# Minibinder mutations against a Croceicoccus DUF192 domain-containing protein

Target, the DUF192 domain-containing protein from Croceicoccus: MISLKTGAFPLAVAGSMLLGLGASACTQAEAPATSAAEAEASVIHPVSGLPVVPLTITSGGKDILFDVEYTTDAKSEMKGLMFRQSLGPNEGMIFPNEVMSPGAPPAPRSFWMKNTVIPLDLIFIAPDSTIESIAANAEPYSLDPIASQGAVIGVLEIAGGRAAELGLQPGDKIAWEKP

Starting binder: MSEEEFEYYEEVIEELFDIFFEAYEKGNEALMDFLRQKARRILNNLDEEDREALIESLREHEEYLKEKYGVSLLPR

Predicted complex (target, then binder):
């Protein structure tokens, strides 16, 4: 009586090196034409697809550098950090008022935590580019509006608790680059 | 604007209508005003033709609120 064994043993490993092209000497055709016209390439965030720009907070005589996603239209502003699972300690999102209304005067802003799964610090930025107020540790999922005290030029969202860790307070300066 | 973008904004504002009605039922005027601000920001970011088209596409939702409850979400 003959037993059938089902043993497929594909030995595929050895064949994988078909294209072992030795020429890793690459290349280098990168242009020396680092032409003097250095347009700085925008960094794009892999999750949101938004530009990432430098932002500096000056607090206690120290500059603290962030890399922030920059909202560019109504769609990105409404999405914000919804569903974001984490933020690094020097990461965040800037919501500039000028994006939605170029040339418009500063205006009050209100935000919420709809579909926002991590706690955030919301930092409202006064027309003189200083922190107006901080709503610390905004509650995930809350629909309760979080408002500025007066007119602002933008809102920065960072990881919840991070403002306290850095000792940020009203009057500290914030500046960001545009993409 | 593209048909896809139009449908996106339409869906967003339709959801705002649902939340607005819940806020109205609970007497949450702060949330109602916040939702008006959000709708206004979307509409004011569109050129006039797109804004008018979007308002018209949502007219039945708005008229229902006005006629039945005396409140409105969208700007006039």
């Amino acid at each position: 009586m003959i037993s059938l064994k089902t043993g497929a043993f594909p030995l595929a490993v050895a064949g994988s090196m078909l294209l072992g092209l030795g020429a890793s000497a690459c290349t280098q055709a990168e242009a020396p034409a680092t032409s003097a016209a250095e347009a700085e390439a925008s960094v794009i965030h892999p999750v949101s697809g938004l530009p990432v720009v430098p932002l500096t907070i000056t607090s206690g005589g120290k500059d603290i550098l962030f890399d922030v996603e920059y909202t560019t239209d109504a769609k990105s502003e409404m999405k914000g950090l919804m569903f974001r699972q984490s933020l690094g300690p020097n990461e965040g999102m800037i919501f500039p008022n000028e994006v939605m209304s170029p040339g418009a005067p500063p205006a009050p802003r209100s935000f919420w935590m709809k579909n926002t799964v991590i706690p955030l610090d919301l930092i409202f930025i006064a027309p003189d580019s200083t922190i107006e107020s901080i709503a610390a540790n905004a509650e995930p999922y809350s629909l309760d509006p979080i408002a500025s005290q007066g007119a602002v030029i933008g809102v920065l969202e960072i990881a919840g608790g991070r403002a306290a860790e850095l000792g940020l307070q009203p009057g500290d300066k914030i500046a960001w680059e545009k993409p | 604007m593209s048909e896809e973008e139009f449908e996106y904004y339409e869906e967003v504002i339709e959801e705002l209508f649902d939340i607005f009605f819940e806020a109205y039922e609970k007497g949450n005027e702060a949330l109602m005003d916040f939702l008006r601000q959000k709708a206004r920001r979307i509409l004011n970011n569109l050129d006039e033709e797109d804004r008018e088209a979007l308002i018209e596409s949502l007219r039945e939702h708005e008229e229902y609120l006005k006629e039945k409850y005396g409140v409105s979400l969208l700007p006039r």

All structures and outcomes described here come from computation, and none from an assay.

## L35I

The first step mutates Leu35, which sits on the binder's helix 2 and rests against the target's Trp112. The L35I variant brings no predicted gain or loss, so the starting design remains the incumbent, the best design so far. Ile35 still meets Trp112, suggesting that either branched hydrocarbon can cover this part of the ring.

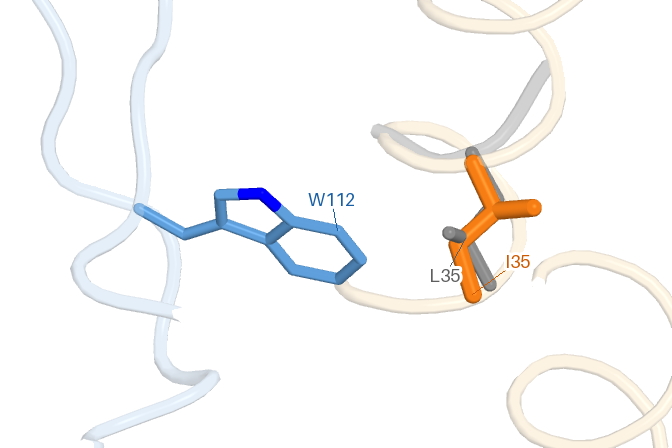
L35I beside Trp112, with the old side chain in gray, the new one in orange and the target in blue. In every panel, a dashed line is a polar contact in that particular model; only those that persist from model to model count as bonds in the text.

## L16N+F34Y+R41H+N45S

Binder Leu16, on helix 1, touches target Trp112. On helix 2, Phe34 lies against the target's Ser110, Phe111, Trp112 and Pro145; Arg41 forms a salt bridge with Glu77 and touches Met100 and Arg109; and Asn45 meets Met100. As for this combination, the binder is predicted to end up binding far worse, and the incumbent stays. The variant cannot be placed reliably on the target. Adding polar groups at two positions facing Trp112 may be costly, but no single mutation can be blamed.

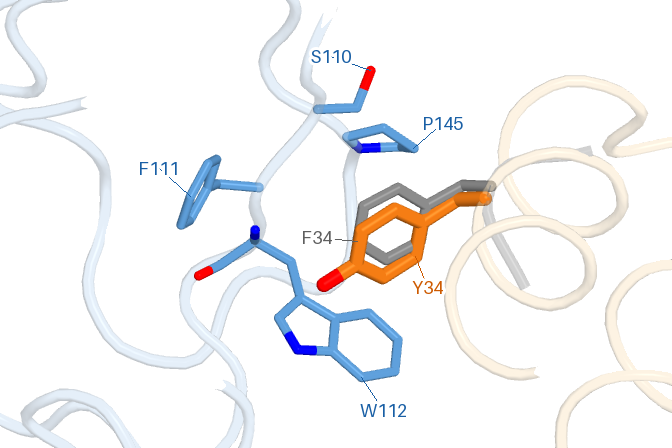
F34Y laid onto the earlier pose, with target Ser110, Phe111, Trp112 and Pro145.

## E15K

Glu15, on binder helix 1, lies along the target's Lys114 and forms a salt bridge with it. Think of E15K as a large downgrade to predicted binding; it is discarded. No dependable binding mode emerges. The charge reversal probably replaces an attraction with repulsion between two lysines.

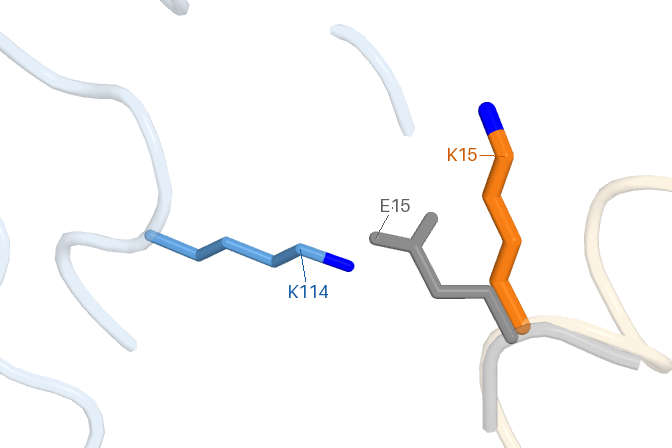
E15K next to target Lys114.

## Y9R+L16K

On binder helix 1, Tyr9 contacts target Ala74 and Leu16 contacts Trp112. Predicted affinity is sharply diminished versus the incumbent, which is retained. The variant's placement is uncertain. Both mutations put positive charge against nonpolar residues, on a target face that already carries Lys75 and Lys114, and either could account for the loss.

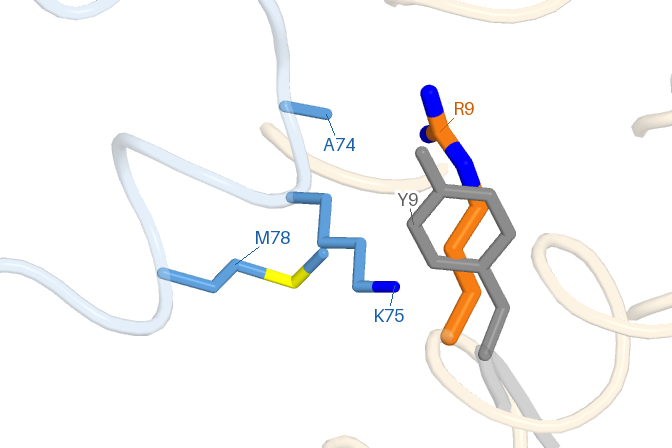
Y9R with target Ala74, Lys75 and Met78.

## N45S

Here the only change is at binder Asn45, the helix 2 residue touching target Met100. For the N45S variant, predicted affinity improves, making it the new incumbent. Ser45 keeps the same partner, so the contacts do not explain the gain, although a smaller side chain may fit more easily beside the methionine. The earlier loss with L16N+F34Y+R41H+N45S probably arose from the other mutations.

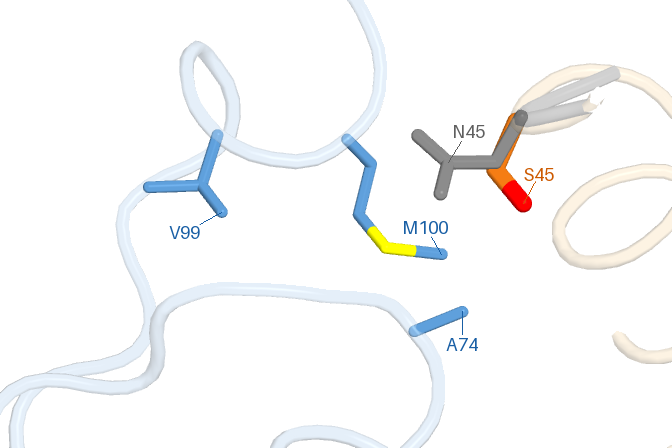
N45S with target Ala74, Val99 and Met100.

## Y8F

Binder Tyr8, on helix 1, leans on the target's Lys75. The Y8F variant is a keeper, predicted to bind better, and becomes the incumbent. The binder repositions, and Phe8 reaches Lys79 as well as Lys75. Lysine has a long hydrocarbon stem, and a ring without a hydroxyl may settle against these stems more readily.

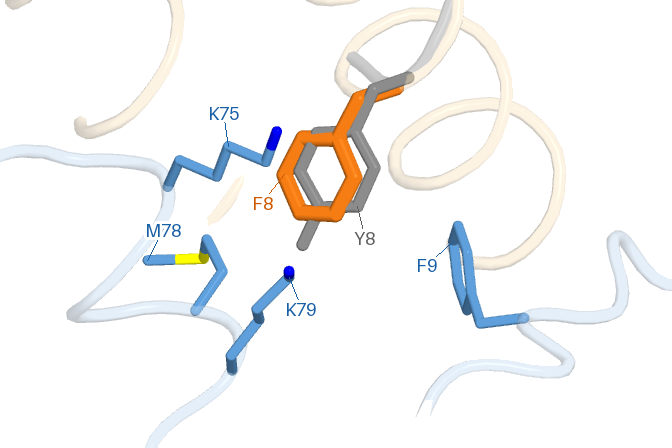
Y8F, with the old binder laid onto the new pose, near target Lys75, Met78 and Lys79.

## Y9H+D18T

In the incumbent, helix 1 residue Tyr9 touches target Ala74 and Lys75 and hydrogen-bonds to the Lys75 backbone, while Asp18 only grazes target Thr6. As for Y9H+D18T, the binder is expected to bind far worse, and neither mutation is kept. The binder moves, His9 retains only Ala74, and Thr18 has no consistent partner. Histidine may be too polar for this spot, but its effect cannot be separated from that of D18T.

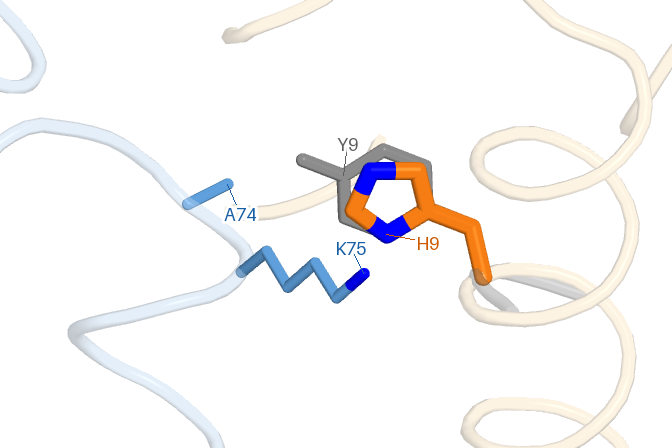
Y9H with target Ala74 and Lys75.

## V12I+D18T+F34Y+Q37Y

On binder helix 1, Val12 has no regular contact with the target and Asp18 brushes Thr6. On helix 2, Phe34 covers Ser110, Phe111, Trp112 and Pro145, and Gln37 just reaches Ser110. Think of this set as a large predicted downgrade, leaving the incumbent in place. No trustworthy arrangement of the complex is found. Two new tyrosines could crowd the target loop around Ser110. However, F34Y and D18T have each appeared in another unfavorable combination, and neither is isolated.

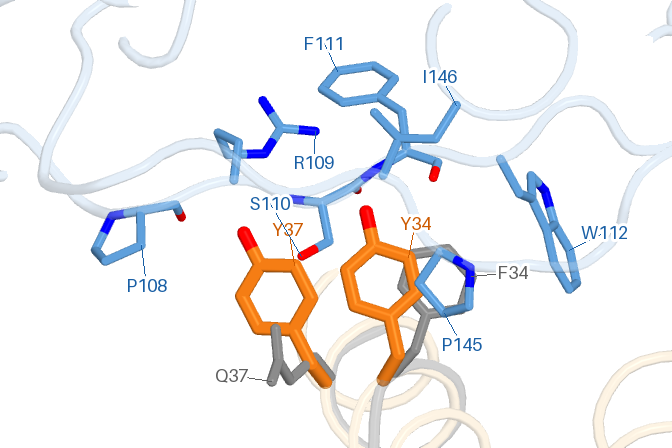
F34Y and Q37Y laid onto the earlier pose, with target residues Pro108 to Trp112, Pro145 and Ile146.

## L31V

Binder Leu31, on helix 2, spans the target's Trp112 and Pro145. With L31V, predicted affinity falls far below that of the incumbent, which stays. Val31 touches Pro145 but not Trp112, and the binder sits differently. The shorter side chain may leave this hydrophobic corner underfilled.

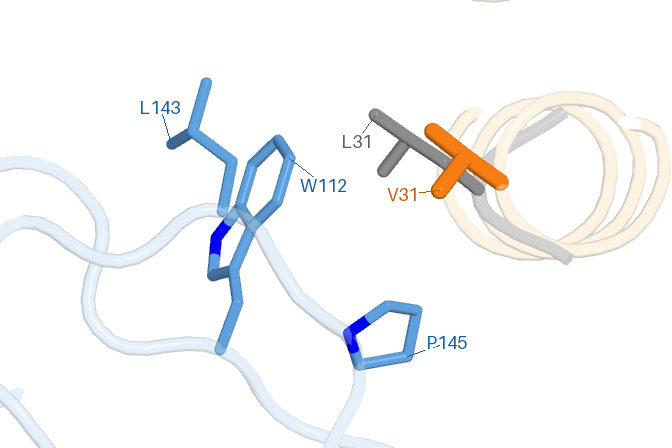
L31V with target Trp112, Leu143 and Pro145.

## Y9L+R41M

Binder Tyr9 contacts target Ala74 and Lys75, including the backbone hydrogen bond. Binder Arg41 touches Glu77, Met100 and Arg109, pairing with the glutamate but lying close to the like-charged arginine. For the Y9L+R41M variant, computed affinity improves, and both mutations enter the incumbent.

Leu9 touches only Ala74, while Met41 keeps the same three neighbors without a charge. In the adjusted pose, binder Glu4 gains a salt bridge with Lys75 and Val12 meets Met78. Relief of repulsion from Arg109 may outweigh the lost Glu77 bridge, though the credit belongs to the pair. The Tyr9 hydrogen bond appears dispensable.

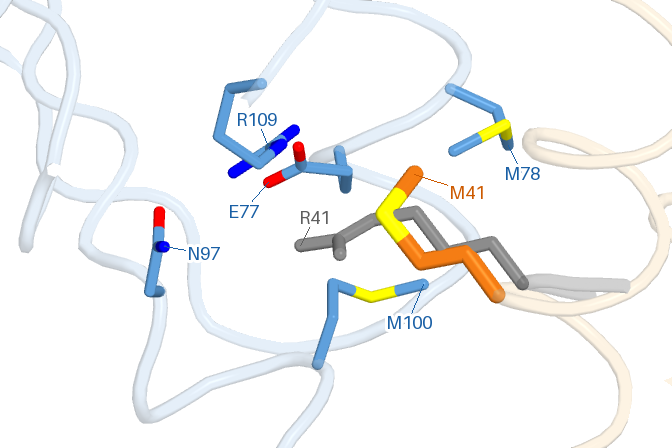
R41M with target Glu77, Met78, Asn97, Met100 and Arg109.

## L35M+H61R

Binder Leu35 rests on target Trp112, and His61, on helix 3, makes marginal contact with target Ile2. The L35M+H61R variant is predicted to bind worse and is dropped. Met35 still touches Trp112, and Arg61 finds no lasting partner. As the binder shifts, its Val12 loses Met78, Ile19 loses Lys114, and Leu31 loses Trp112. The unbranched methionine may disturb neighboring packing, but H61R could also contribute.

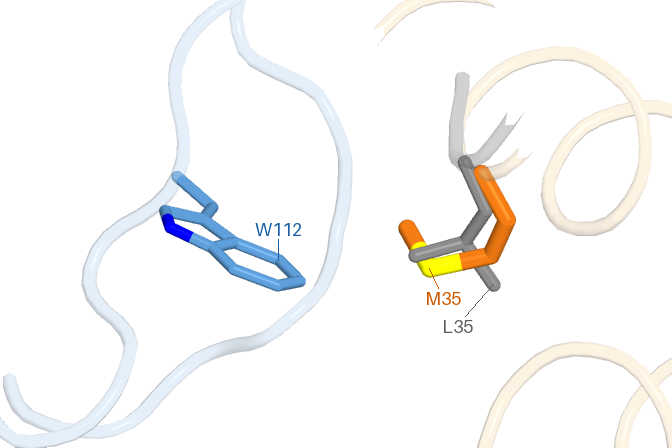
L35M beside target Trp112.

## L16M+A30R

Binder Leu16 lies against target Trp112, while Ala30, on helix 2, scarcely reaches Pro145. As for L16M+A30R, the binder ends up with stronger predicted binding and replaces the incumbent.

Met16 only skims Trp112, whereas Arg30 lies on Pro145 and hydrogen-bonds to its backbone. The pose changes: binder Phe8 regains Lys79, and Lys38 leaves Trp112, hydrogen-bonds to the Ser110 backbone and approaches the like-charged Arg109. The longer reach at position 30 is a plausible benefit, although the two mutations are not tested apart.

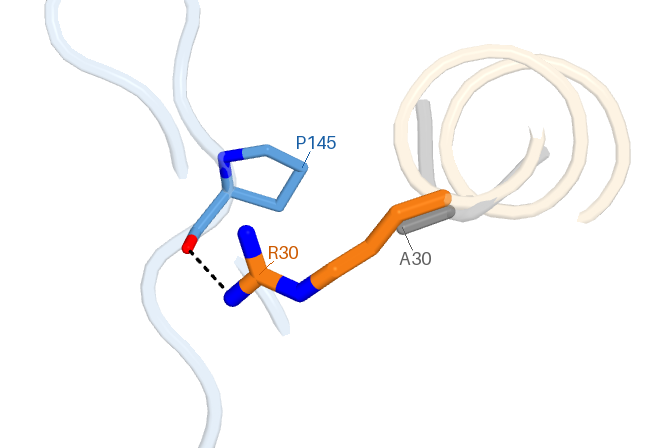
A30R beside target Pro145.

## E5A+V12L+K38M+R76Q

On binder helix 1, Glu5 sits near the target's similarly charged Asp73, and Val12 touches Met78. Lys38, on helix 2, contacts Met78 and the Ser110 backbone, close to Arg109. Arg76, in the binder's terminal loop, has no persistent contact. Think of this combination as an upgrade to predicted binding; all four mutations are carried forward.

Ala5 meets Lys75, Leu12 spans Met78 and Lys114, and Met38 joins Met78 to Trp112, while Gln76 remains unengaged. Binder Phe8 and Leu9 also gain Met78, and Glu15 again lies along Lys114. Leu31 loses Trp112, so that contact is not essential in this setting. Removing two like-charge pairings and enclosing Met78 in nonpolar side chains probably helps, with individual contributions unknown.

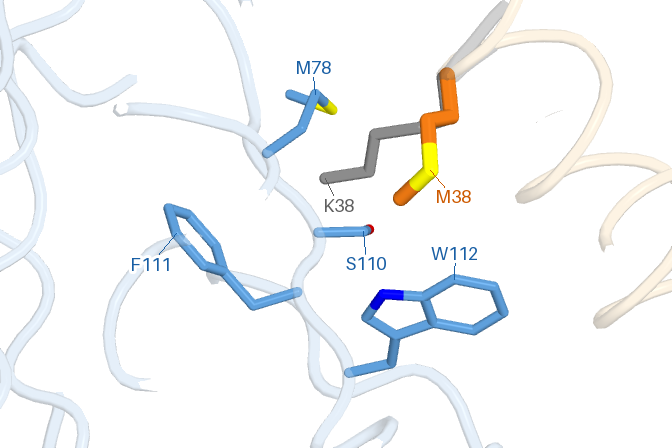
K38M with target Met78, Ser110, Phe111 and Trp112.

## R30F

Binder Arg30 donates a hydrogen bond to the backbone of target Pro145. With R30F, predicted affinity is about level with the incumbent's, and Arg30 stays. Phe30 lies against the proline instead, suggesting that ring packing can substitute for the hydrogen bond.

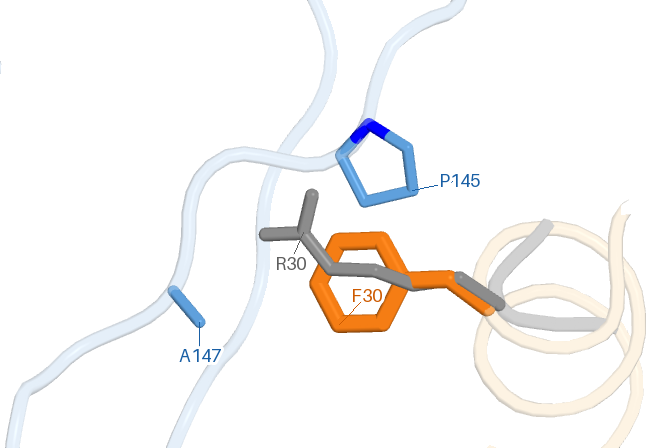
R30F with target Pro145 and Ala147.

## F34R+M41Y

Binder Phe34 contacts target Ser110, Phe111, Trp112 and Pro145, and Met41 contacts Met100. For the F34R+M41Y variant, predicted affinity declines steeply, and the incumbent is unchanged. The complex has no reliable modelled arrangement. Burying a charge in the largely nonpolar site of Phe34 is a likely cost, though the bulk of Tyr41 may matter too.

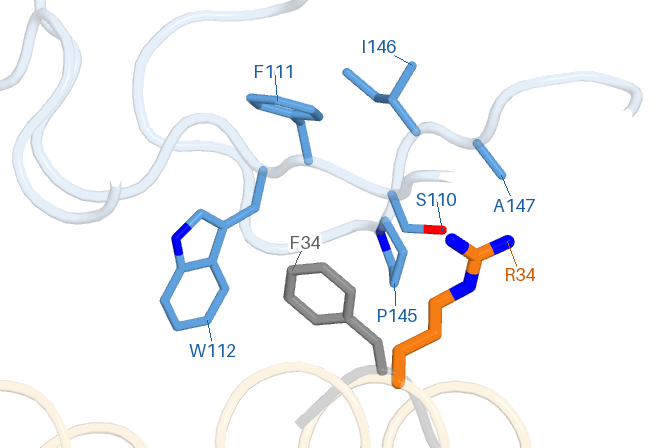
F34R laid onto the earlier pose, with target residues Ser110 to Trp112 and Pro145 to Ala147.

## F34L

This step changes only binder Phe34, in its site among target Ser110, Phe111, Trp112 and Pro145. The F34L variant is predicted to bind far worse and is set aside. Leu34 touches the same residues, but the binder shifts and Glu15 loses its packing against Lys114. Hydrophobicity alone seems insufficient: the flat phenyl ring probably fits this site particularly well, consistent with the losses in every variant carrying Tyr34 or Arg34.

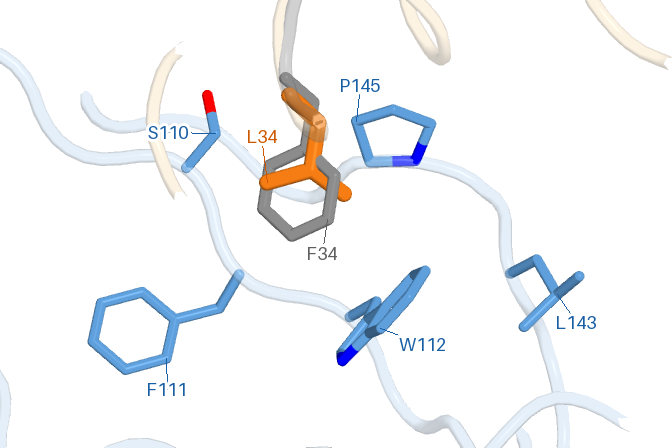
F34L, with the old binder laid onto the new pose, among target Ser110, Phe111, Trp112, Leu143 and Pro145.

## The resulting design and the target's preferences

The best design carries E5A+Y8F+Y9L+V12L+L16M+A30R+K38M+R41M+N45S+R76Q. Its interface is modelled with confidence, and it is predicted to bind far better than the starting design.

Final binder: MSEEAFEFLEELIEEMFDIFFEAYEKGNERLMDFLRQMARMILNSLDEEDREALIESLREHEEYLKEKYGVSLLPQ

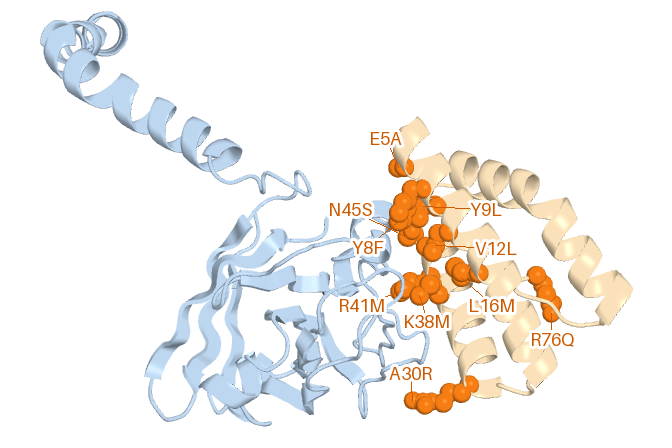
The final complex, with the target in pale blue, the binder in pale orange and side chains that differ from the start as orange spheres.

The predictions favor nonpolar coverage of the target's Trp112 and Met78. Around Trp112 and Pro145, they favor binder Phe34, leucine rather than valine at 31, and leucine or isoleucine at 35, alongside the unchanged Ile19. Arginine and phenylalanine serve about equally at 30. Around Met78, the preferred design uses Phe8, Leu9, Leu12, Met38 and Ile42, with Met41 and a small Ser45 facing Met100. Several of these choices are supported only in combination.

The target's lysines are best met with acidic partners, Glu15 for Lys114 and Glu4 for Lys75, and with nonpolar groups along their stems. The predictions argue most clearly against reversing the charge at 15, shortening Leu31 or replacing Phe34. More tentatively, they disfavor polar or positive side chains at 9 and 16, and like charges beside the target's Asp73 and Arg109.